Designing a minibinder against a RiboL-PSP-HEPN domain-containing protein

Our target is a RiboL-PSP-HEPN domain-containing protein from Pseudomonadota, with this sequence: MSFYQRIDNAIEICRQHVNQLDPTNIKDKELETYLVAGLVVLIVSEYEEYLESLFSKRADLCGDLHAANYIKKTLSQKFRSPDLSKINETLSRFDGVYKESFLNNIENSPEHAAWDSLMKARHAVVHKKGSLNLTFGELHQKYPLTKAVISQVESVLGVTS

We start from this minibinder: MKKKKKKLSDFEKLKLVFSPLIKLALFFYENGNLDNAVDFFEFLKDFIKDFKEKGKYSKEDREFLKEFRKELKKEIKKFKKKKKKKK

Modelled complex:
Amino acid sequence: MSFYQRIDNAIEICRQHVNQLDPTNIKDKELETYLVAGLVVLIVSEYEEYLESLFSKRADLCGDLHAANYIKKTLSQKFRSPDLSKINETLSRFDGVYKESFLNNIENSPEHAAWDSLMKARHAVVHKKGSLNLTFGELHQKYPLTKAVISQVESVLGVTS
Amino acid sequence: MKKKKKKLSDFEKLKLVFSPLIKLALFFYENGNLDNAVDFFEFLKDFIKDFKEKGKYSKEDREFLKEFRKELKKEIKKFKKKKKKKK
């Protein structure tokens, strides 16, 4: 089962429960926020793991086991809630052409905005300030757009997992 | 046609939200995302605390928030125990 299928299953579970809540009731709105926070953490967690695997596969293509292992360990320690700036930085460490190609295709797009909105939401969960201002409907709309960022990283690196 | 989204009891709302949160926690565990699961449940615990502090609540609402927070603490302890065991 792909990680997209795991995310889609979780979204459907939450959708069924959100549909039983009254969006105009303040208590129900707070309950929706809990479900949305859980989905945000899940989706970002799946994306973190998958992006790390893509960069790891790219590192493995160098053909040096010890160099690749060093890169992989470095990635796992630093790659959390990666906004597009972090993805760009990581791409440029492999090759500046990768960064340029990625930006040319994704910069200033709705997909860029959706990705950064998702990572901002993940940041809100970590800070524990109750500042998560994302409805389930908004997440449901934005999530499919974020897939383009993943596809673009795959295309630029020439790897899939 | 049945319109369930018109009104739910506080107990029904607790079960409605808690069940999918447990399923999400299982997804975190199965994918090795224990740190993210802890972050999420700490967020929920602290969010409920802040929500309680900011307003006036019925007795039923206080009991709902108290029980939900109690279950979150239990789940956080379970994930922290499993995280140490995996290390």

All structures and binding outcomes here are computed predictions, and none has been measured.

The first candidate pairs Phe27→Tyr in the binder's first helix with Phe68→Thr in its third. The starting design cannot be placed reliably on the target, so we don't know what either phenylalanine touches. After these mutations, the predicted affinity is about the same. The placement stays uncertain, and the starting design remains the running best.

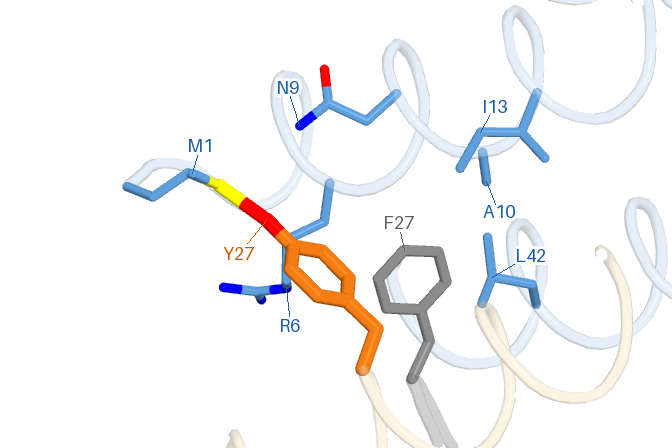
Phe27→Tyr, with the old side chain in gray, the new one in orange, and target residues including Arg6, Ala10 and Leu42 in blue. These views use one predicted model apiece and draw its polar contacts as dashes; a bond that most other predictions lack is treated as absent in the text.

Next is Val17→Leu, which adds a carbon to a hydrophobic side chain in the first helix. Should it be adopted, the target is expected to be held more weakly. Neither version settles into a trustworthy position, so contacts cannot tell us why. We keep the valine.

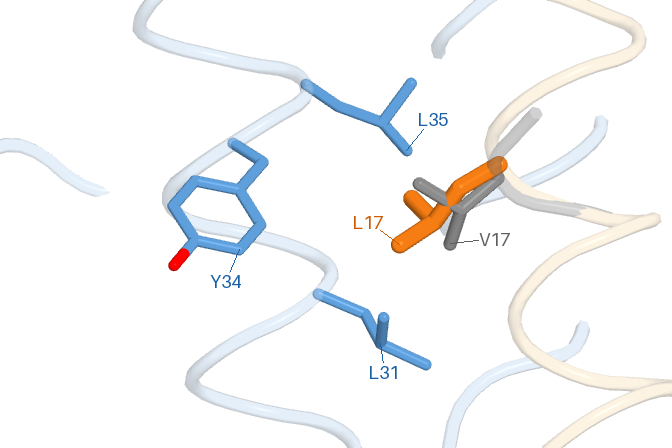
Val17→Leu, with target residues Leu31, Tyr34 and Leu35.

Now take Leu8→Asn, in a binder loop, with Phe51→His in the second helix. Relative to the running best, this candidate is predicted to bind worse. Both mutations trade a hydrophobic side chain for a more polar one, which might cost some packing, but we have no dependable complex in which to check. Both are dropped.

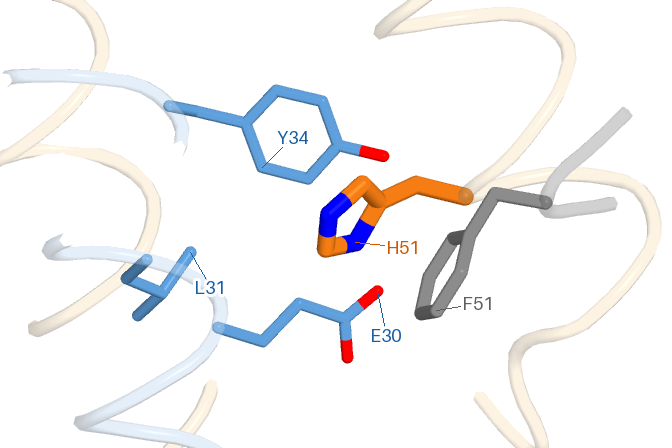
Phe51→His, with the old binder laid onto the new pose and target residues Glu30, Leu31 and Tyr34.

Asn36→Asp puts a negative charge on the second helix with hardly any change of shape. It makes predicted binding little different, and the binder's position is still unresolved. The asparagine stays.

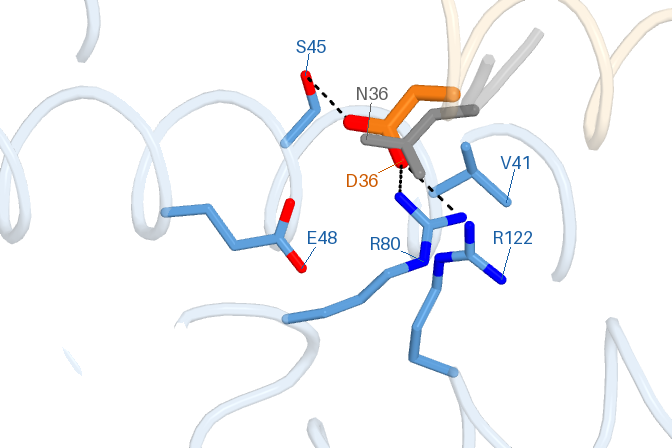
Asn36→Asp, with target residues including Ser45, Arg80 and Arg122.

Back in the first helix, two neighbours change together, Pro20→Lys and Leu21→Phe. After these mutations, the computed affinity is lower. Removing a proline could alter the shape of the helix, but without a reliable complex that is only a guess, and we cannot separate the two effects. Neither is kept.

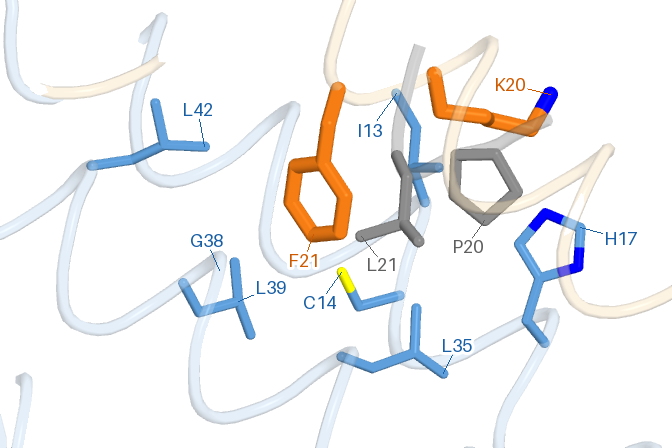
Pro20→Lys and Leu21→Phe, with target residues including Ile13, His17, Leu35 and Gly38.

The next candidate combines Lys5→Gly, in the binder's opening loop, with Asp50→Glu in the second helix. Should the pair be adopted, we expect the target to be held about as tightly. There are no dependable contacts to interpret, and we stay with the starting design.

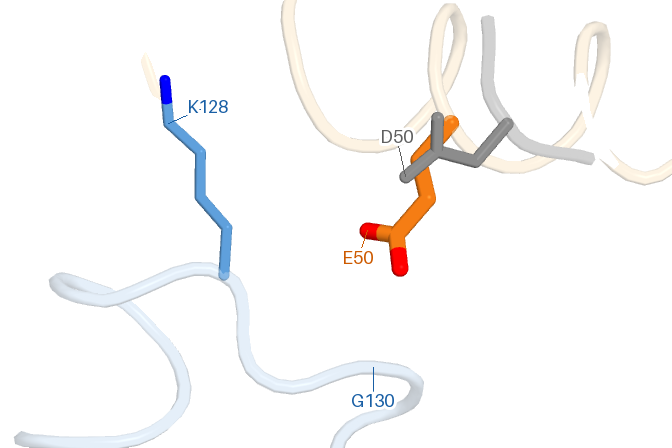
Asp50→Glu, with target residues Lys128 and Gly130.

Leu24→Phe puts an aromatic ring on the first helix, in place of a leucine whose contacts are unknown. Relative to the running best, it is predicted to bind better. The binder now takes up a well-defined position, with Phe24 against the target's Ala10, Cys14, Gly38, Leu39 and Leu42. Alanine and glycine leave room on a helix surface, so the ring plausibly fills a hydrophobic hollow more fully than leucine can. This candidate becomes the running best.

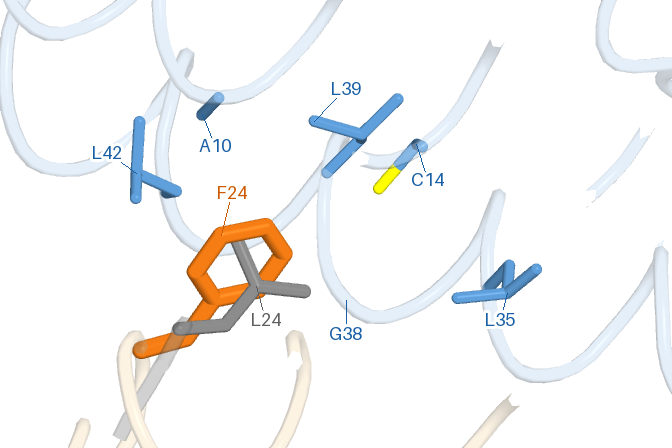
Leu24→Phe, with target residues including Ala10, Cys14, Gly38, Leu39 and Leu42.

On that background come Phe28→Tyr and Asp35→Asn. The binder's Phe28, in the first helix, rests against the target's Val41, Leu42 and Ser45, while its Asp35, in the second, only grazes target Arg80. The pair makes predicted binding weaker, and the placement becomes uncertain again. A hydroxyl may be awkward to bury on that largely hydrophobic patch, though the lost negative charge could matter too. We keep neither.

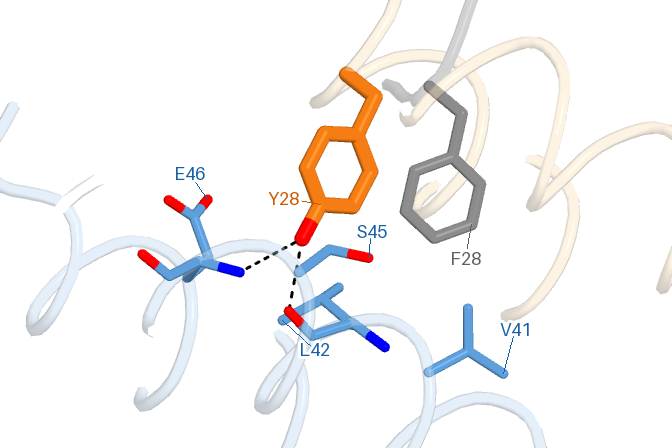
Phe28→Tyr, with target residues Val41, Leu42, Ser45 and Glu46.

Consider Leu21→Phe with Lys23→Ala, both in the first helix. The binder's Leu21 lies against target Tyr34, and its Lys23 just brushes target Ile13. After these mutations, the predicted affinity is far lower, and no clear binding position survives. Phenylalanine at 21 has now appeared in two unfavorable candidates, but never alone, so we cannot pin the loss on it. The running best stands.

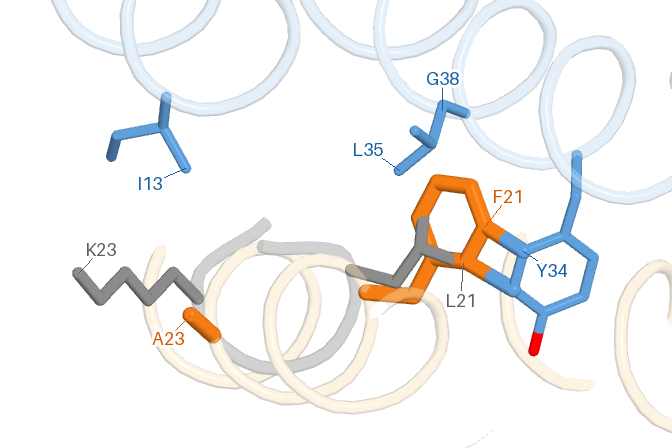
Leu21→Phe and Lys23→Ala, with target residues Ile13, Tyr34, Leu35 and Gly38.

Now we have Leu21→Tyr with Asp39→Gln. The leucine, again, lies against target Tyr34, and the aspartate, in the binder's second helix, forms salt bridges with target Arg80 and Arg122. Should these be adopted, the target is predicted to be held far more tightly. The binder's Tyr21 presses against target Tyr34 and Gly38 and hydrogen-bonds to the backbone of that Tyr34. Gln39 gives up the salt bridges for a hydrogen bond to target Arg122.

The first helix also adjusts. Binder Leu16, Val17 and Lys23 gain packing against target Leu21, Tyr34 and Ile13 respectively, while binder Pro20 leaves target Leu35 and binder Phe24 leaves target Cys14 and Leu39. A tempting reading is that tyrosine anchors the helix through a hydroxyl that phenylalanine lacks, but the glutamine may share the credit. Both mutations go forward.

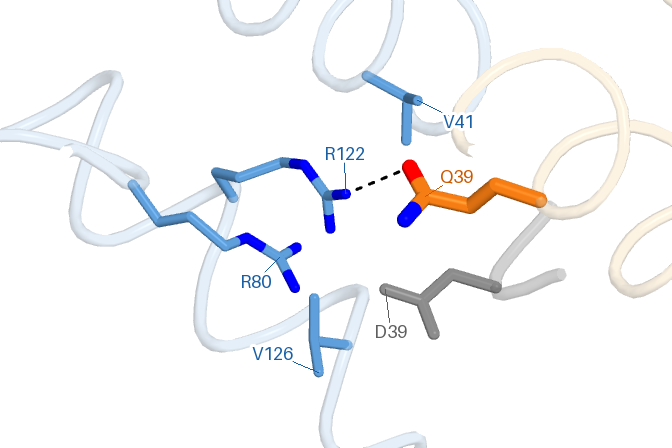
Asp39→Gln, with target residues Val41, Arg80, Arg122 and Val126.

The next pair is Asn33→Lys and Phe47→Met. The binder's Asn33 sits in a loop and makes no consistent contact with the target, while its Phe47, in the second helix, leans on target Leu31 and Tyr34. Relative to the running best, this candidate is expected to bind far worse, and it can no longer be placed with confidence. A flexible methionine may be a poor substitute for a flat ring, although the lysine could also be responsible. Both are discarded.

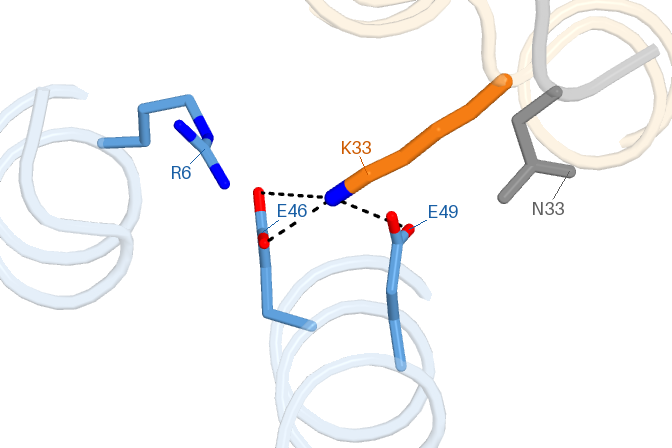
Asn33→Lys, with target residues Arg6, Glu46 and Glu49.

Asn33→Lys comes up again, now with Phe40→Val. That phenylalanine, in the second helix, covers target Gly38 and Val41. The pair makes modelled binding far weaker and leaves the complex ill-defined. Valine may be too short to reach the surface beside a glycine, but the lysine again clouds the interpretation. Neither goes forward.

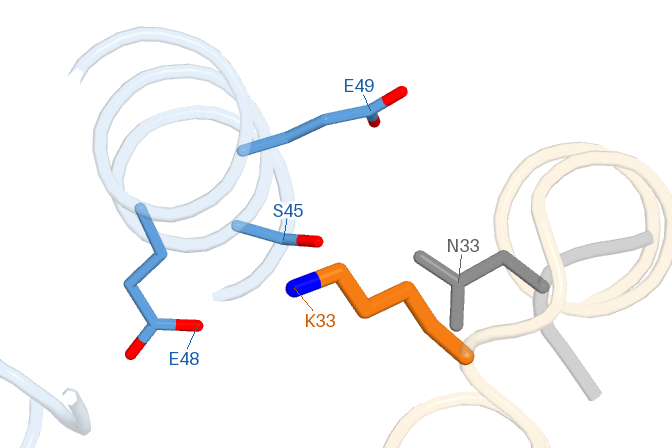
Asn33→Lys, with target residues Ser45, Glu48 and Glu49.

We turn to Asp10→Gln and Asp50→Lys. In the binder's first helix, Asp10 forms a salt bridge with target Lys27, and in its second, Asp50 makes glancing contact with target Tyr34. After these mutations, the computed affinity is far lower. Gln10 scarcely reaches target Lys27, while Lys50 gains a salt bridge to target Glu30 and a hydrogen bond to target Tyr34. Among other shifts, binder Lys13 moves from target Leu31 to target Leu21, and binder Lys54 loses its backbone hydrogen bond to target Lys27. The contacts don't explain so large a drop, and they remind us that a new salt bridge guarantees nothing. We keep both aspartates.

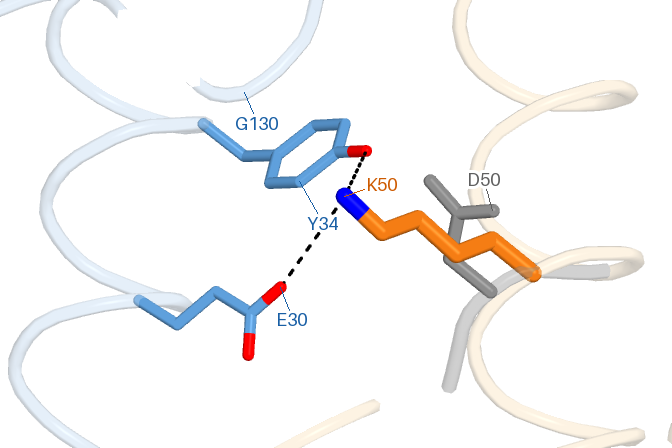
Asp50→Lys, with target residues Glu30, Tyr34 and Gly130.

Next, Asp10→Glu lengthens that same partner of target Lys27, and Lys54→Ala trims a binder loop residue that has a salt bridge to target Glu30 and a backbone hydrogen bond to target Lys27. Should they be adopted, the target is expected to be held more weakly. Glu10 ends up near the like charge of target Asp28, and Ala54 makes no lasting contact. The first helix gains some packing, but binder Phe47 and Phe51 lose theirs against target Leu31 and Glu30 respectively. Trading salt bridges for a repulsion is a likely cause, and the running best is unchanged.

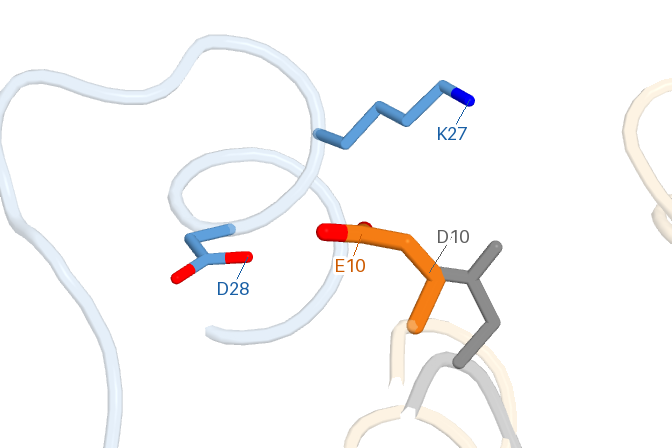
Asp10→Glu, with target residues Lys27 and Asp28.

Now Asp10→Gln is paired with Lys23→Met, changing the binder residues that meet target Lys27 and Ile13. Relative to the running best, this candidate is predicted to bind about the same. The salt bridge at position 10 goes, as does the backbone hydrogen bond from binder Lys54, while Met23 lies against both Ala10 and Ile13 of the target. Either the added packing offsets those losses, or they matter little. The pair is not carried forward.

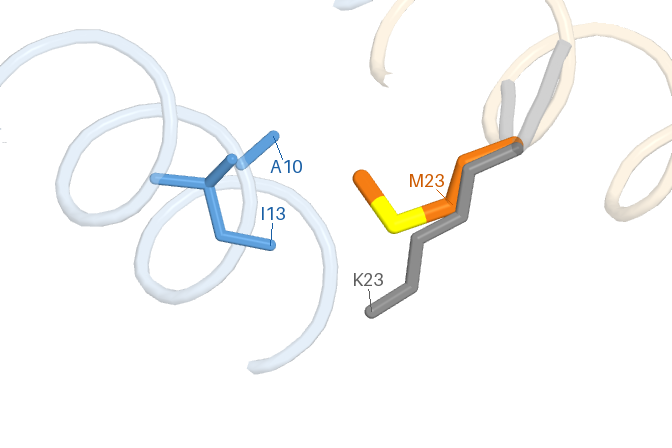
Lys23→Met, with target residues Ala10 and Ile13.

Another candidate brings Gln39→Leu and Lys54→Arg. Recall that the glutamine hydrogen-bonds to target Arg122, and the lysine engages target Lys27 and Glu30. These mutations make predicted binding stronger. The binder's Leu39 exchanges the hydrogen bond for packing against target Val41, its Arg54 keeps the lysine's interactions, and its Phe51 gains contact with target Lys27. Leucine may extend the hydrophobic interface, and arginine's broad charged group may suit the glutamate, but neither is tested alone. Both join the running best.

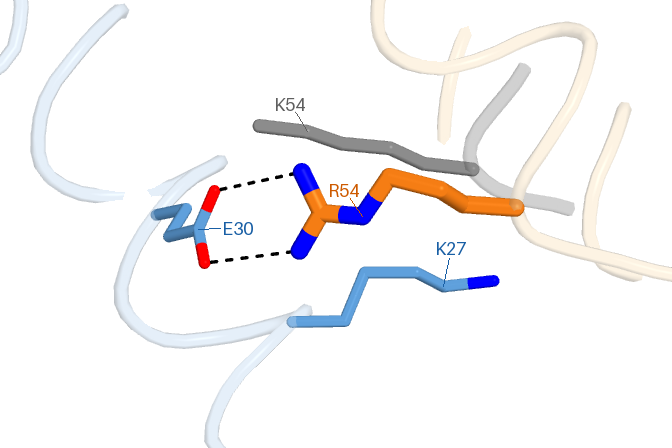
Lys54→Arg, with target residues Lys27 and Glu30.

Then we have Asp10→Gln with Asn33→Lys. The aspartate still pairs with target Lys27, and the asparagine now lightly touches target Ser45. After these mutations, the predicted affinity is far lower, and the binder has no reliable placement. Every candidate carrying Lys33 has fared this way, whereas Gln10 was tolerated alongside Met23, so suspicion falls on the lysine. Such slight contact doesn't explain the loss; perhaps asparagine supports the turn between the binder's helices. We keep neither mutation.

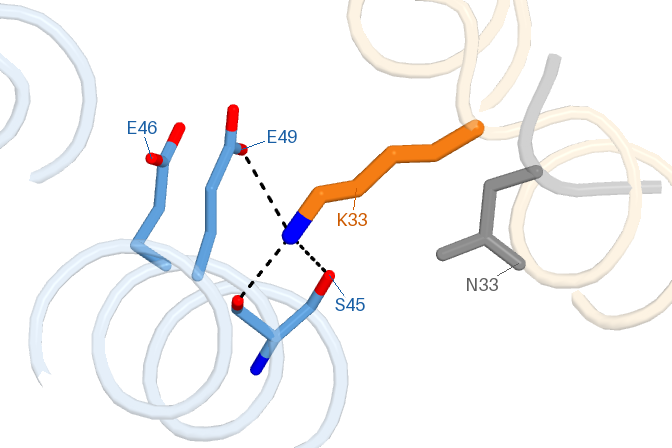
Asn33→Lys, with target residues Ser45, Glu46 and Glu49.

The best design overall therefore carries Leu21→Tyr, Leu24→Phe, Asp39→Leu (by way of glutamine) and Lys54→Arg. It has a confidently modelled interface and is predicted to bind far better than the start. Here is its sequence: MKKKKKKLSDFEKLKLVFSPYIKFALFFYENGNLDNAVLFFEFLKDFIKDFKERGKYSKEDREFLKEFRKELKKEIKKFKKKKKKKK

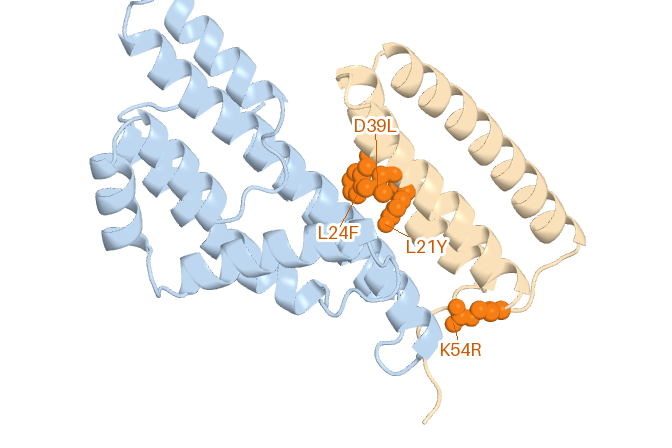
The whole final complex, with the target in pale blue, the binder in pale orange, and the side chains that differ from the start as orange spheres.

So what does this target want from a binder? The predictions favor an aromatic face, built from two helices, over the target surface around Tyr34, Gly38, Val41 and Leu42. The clearest evidence is for phenylalanine at binder position 24, the only gain from a single mutation. Tyrosine at 21, whose hydroxyl can reach the target backbone at Tyr34 and Gly38, and an uncharged residue at 39, with leucine in the best design, are also favored, though each arrived with a partner.

Around them, the modelled interface rests on binder phenylalanines 27, 28, 40, 43, 47 and 51, along with Leu16, Val17 and Pro20. At its edge the charges are complementary, with binder Asp10, Lys13 and Arg54 meeting target Lys27, Asp28 and Glu30 respectively.

The predictions disfavor leucine at binder position 17 and, from paired mutations only, lysine at 33 or 50, phenylalanine at 21, tyrosine at 28, and glutamate at 10 with alanine at 54. With the same caution, they favor leaving the phenylalanines at 40, 47 and 51 in place.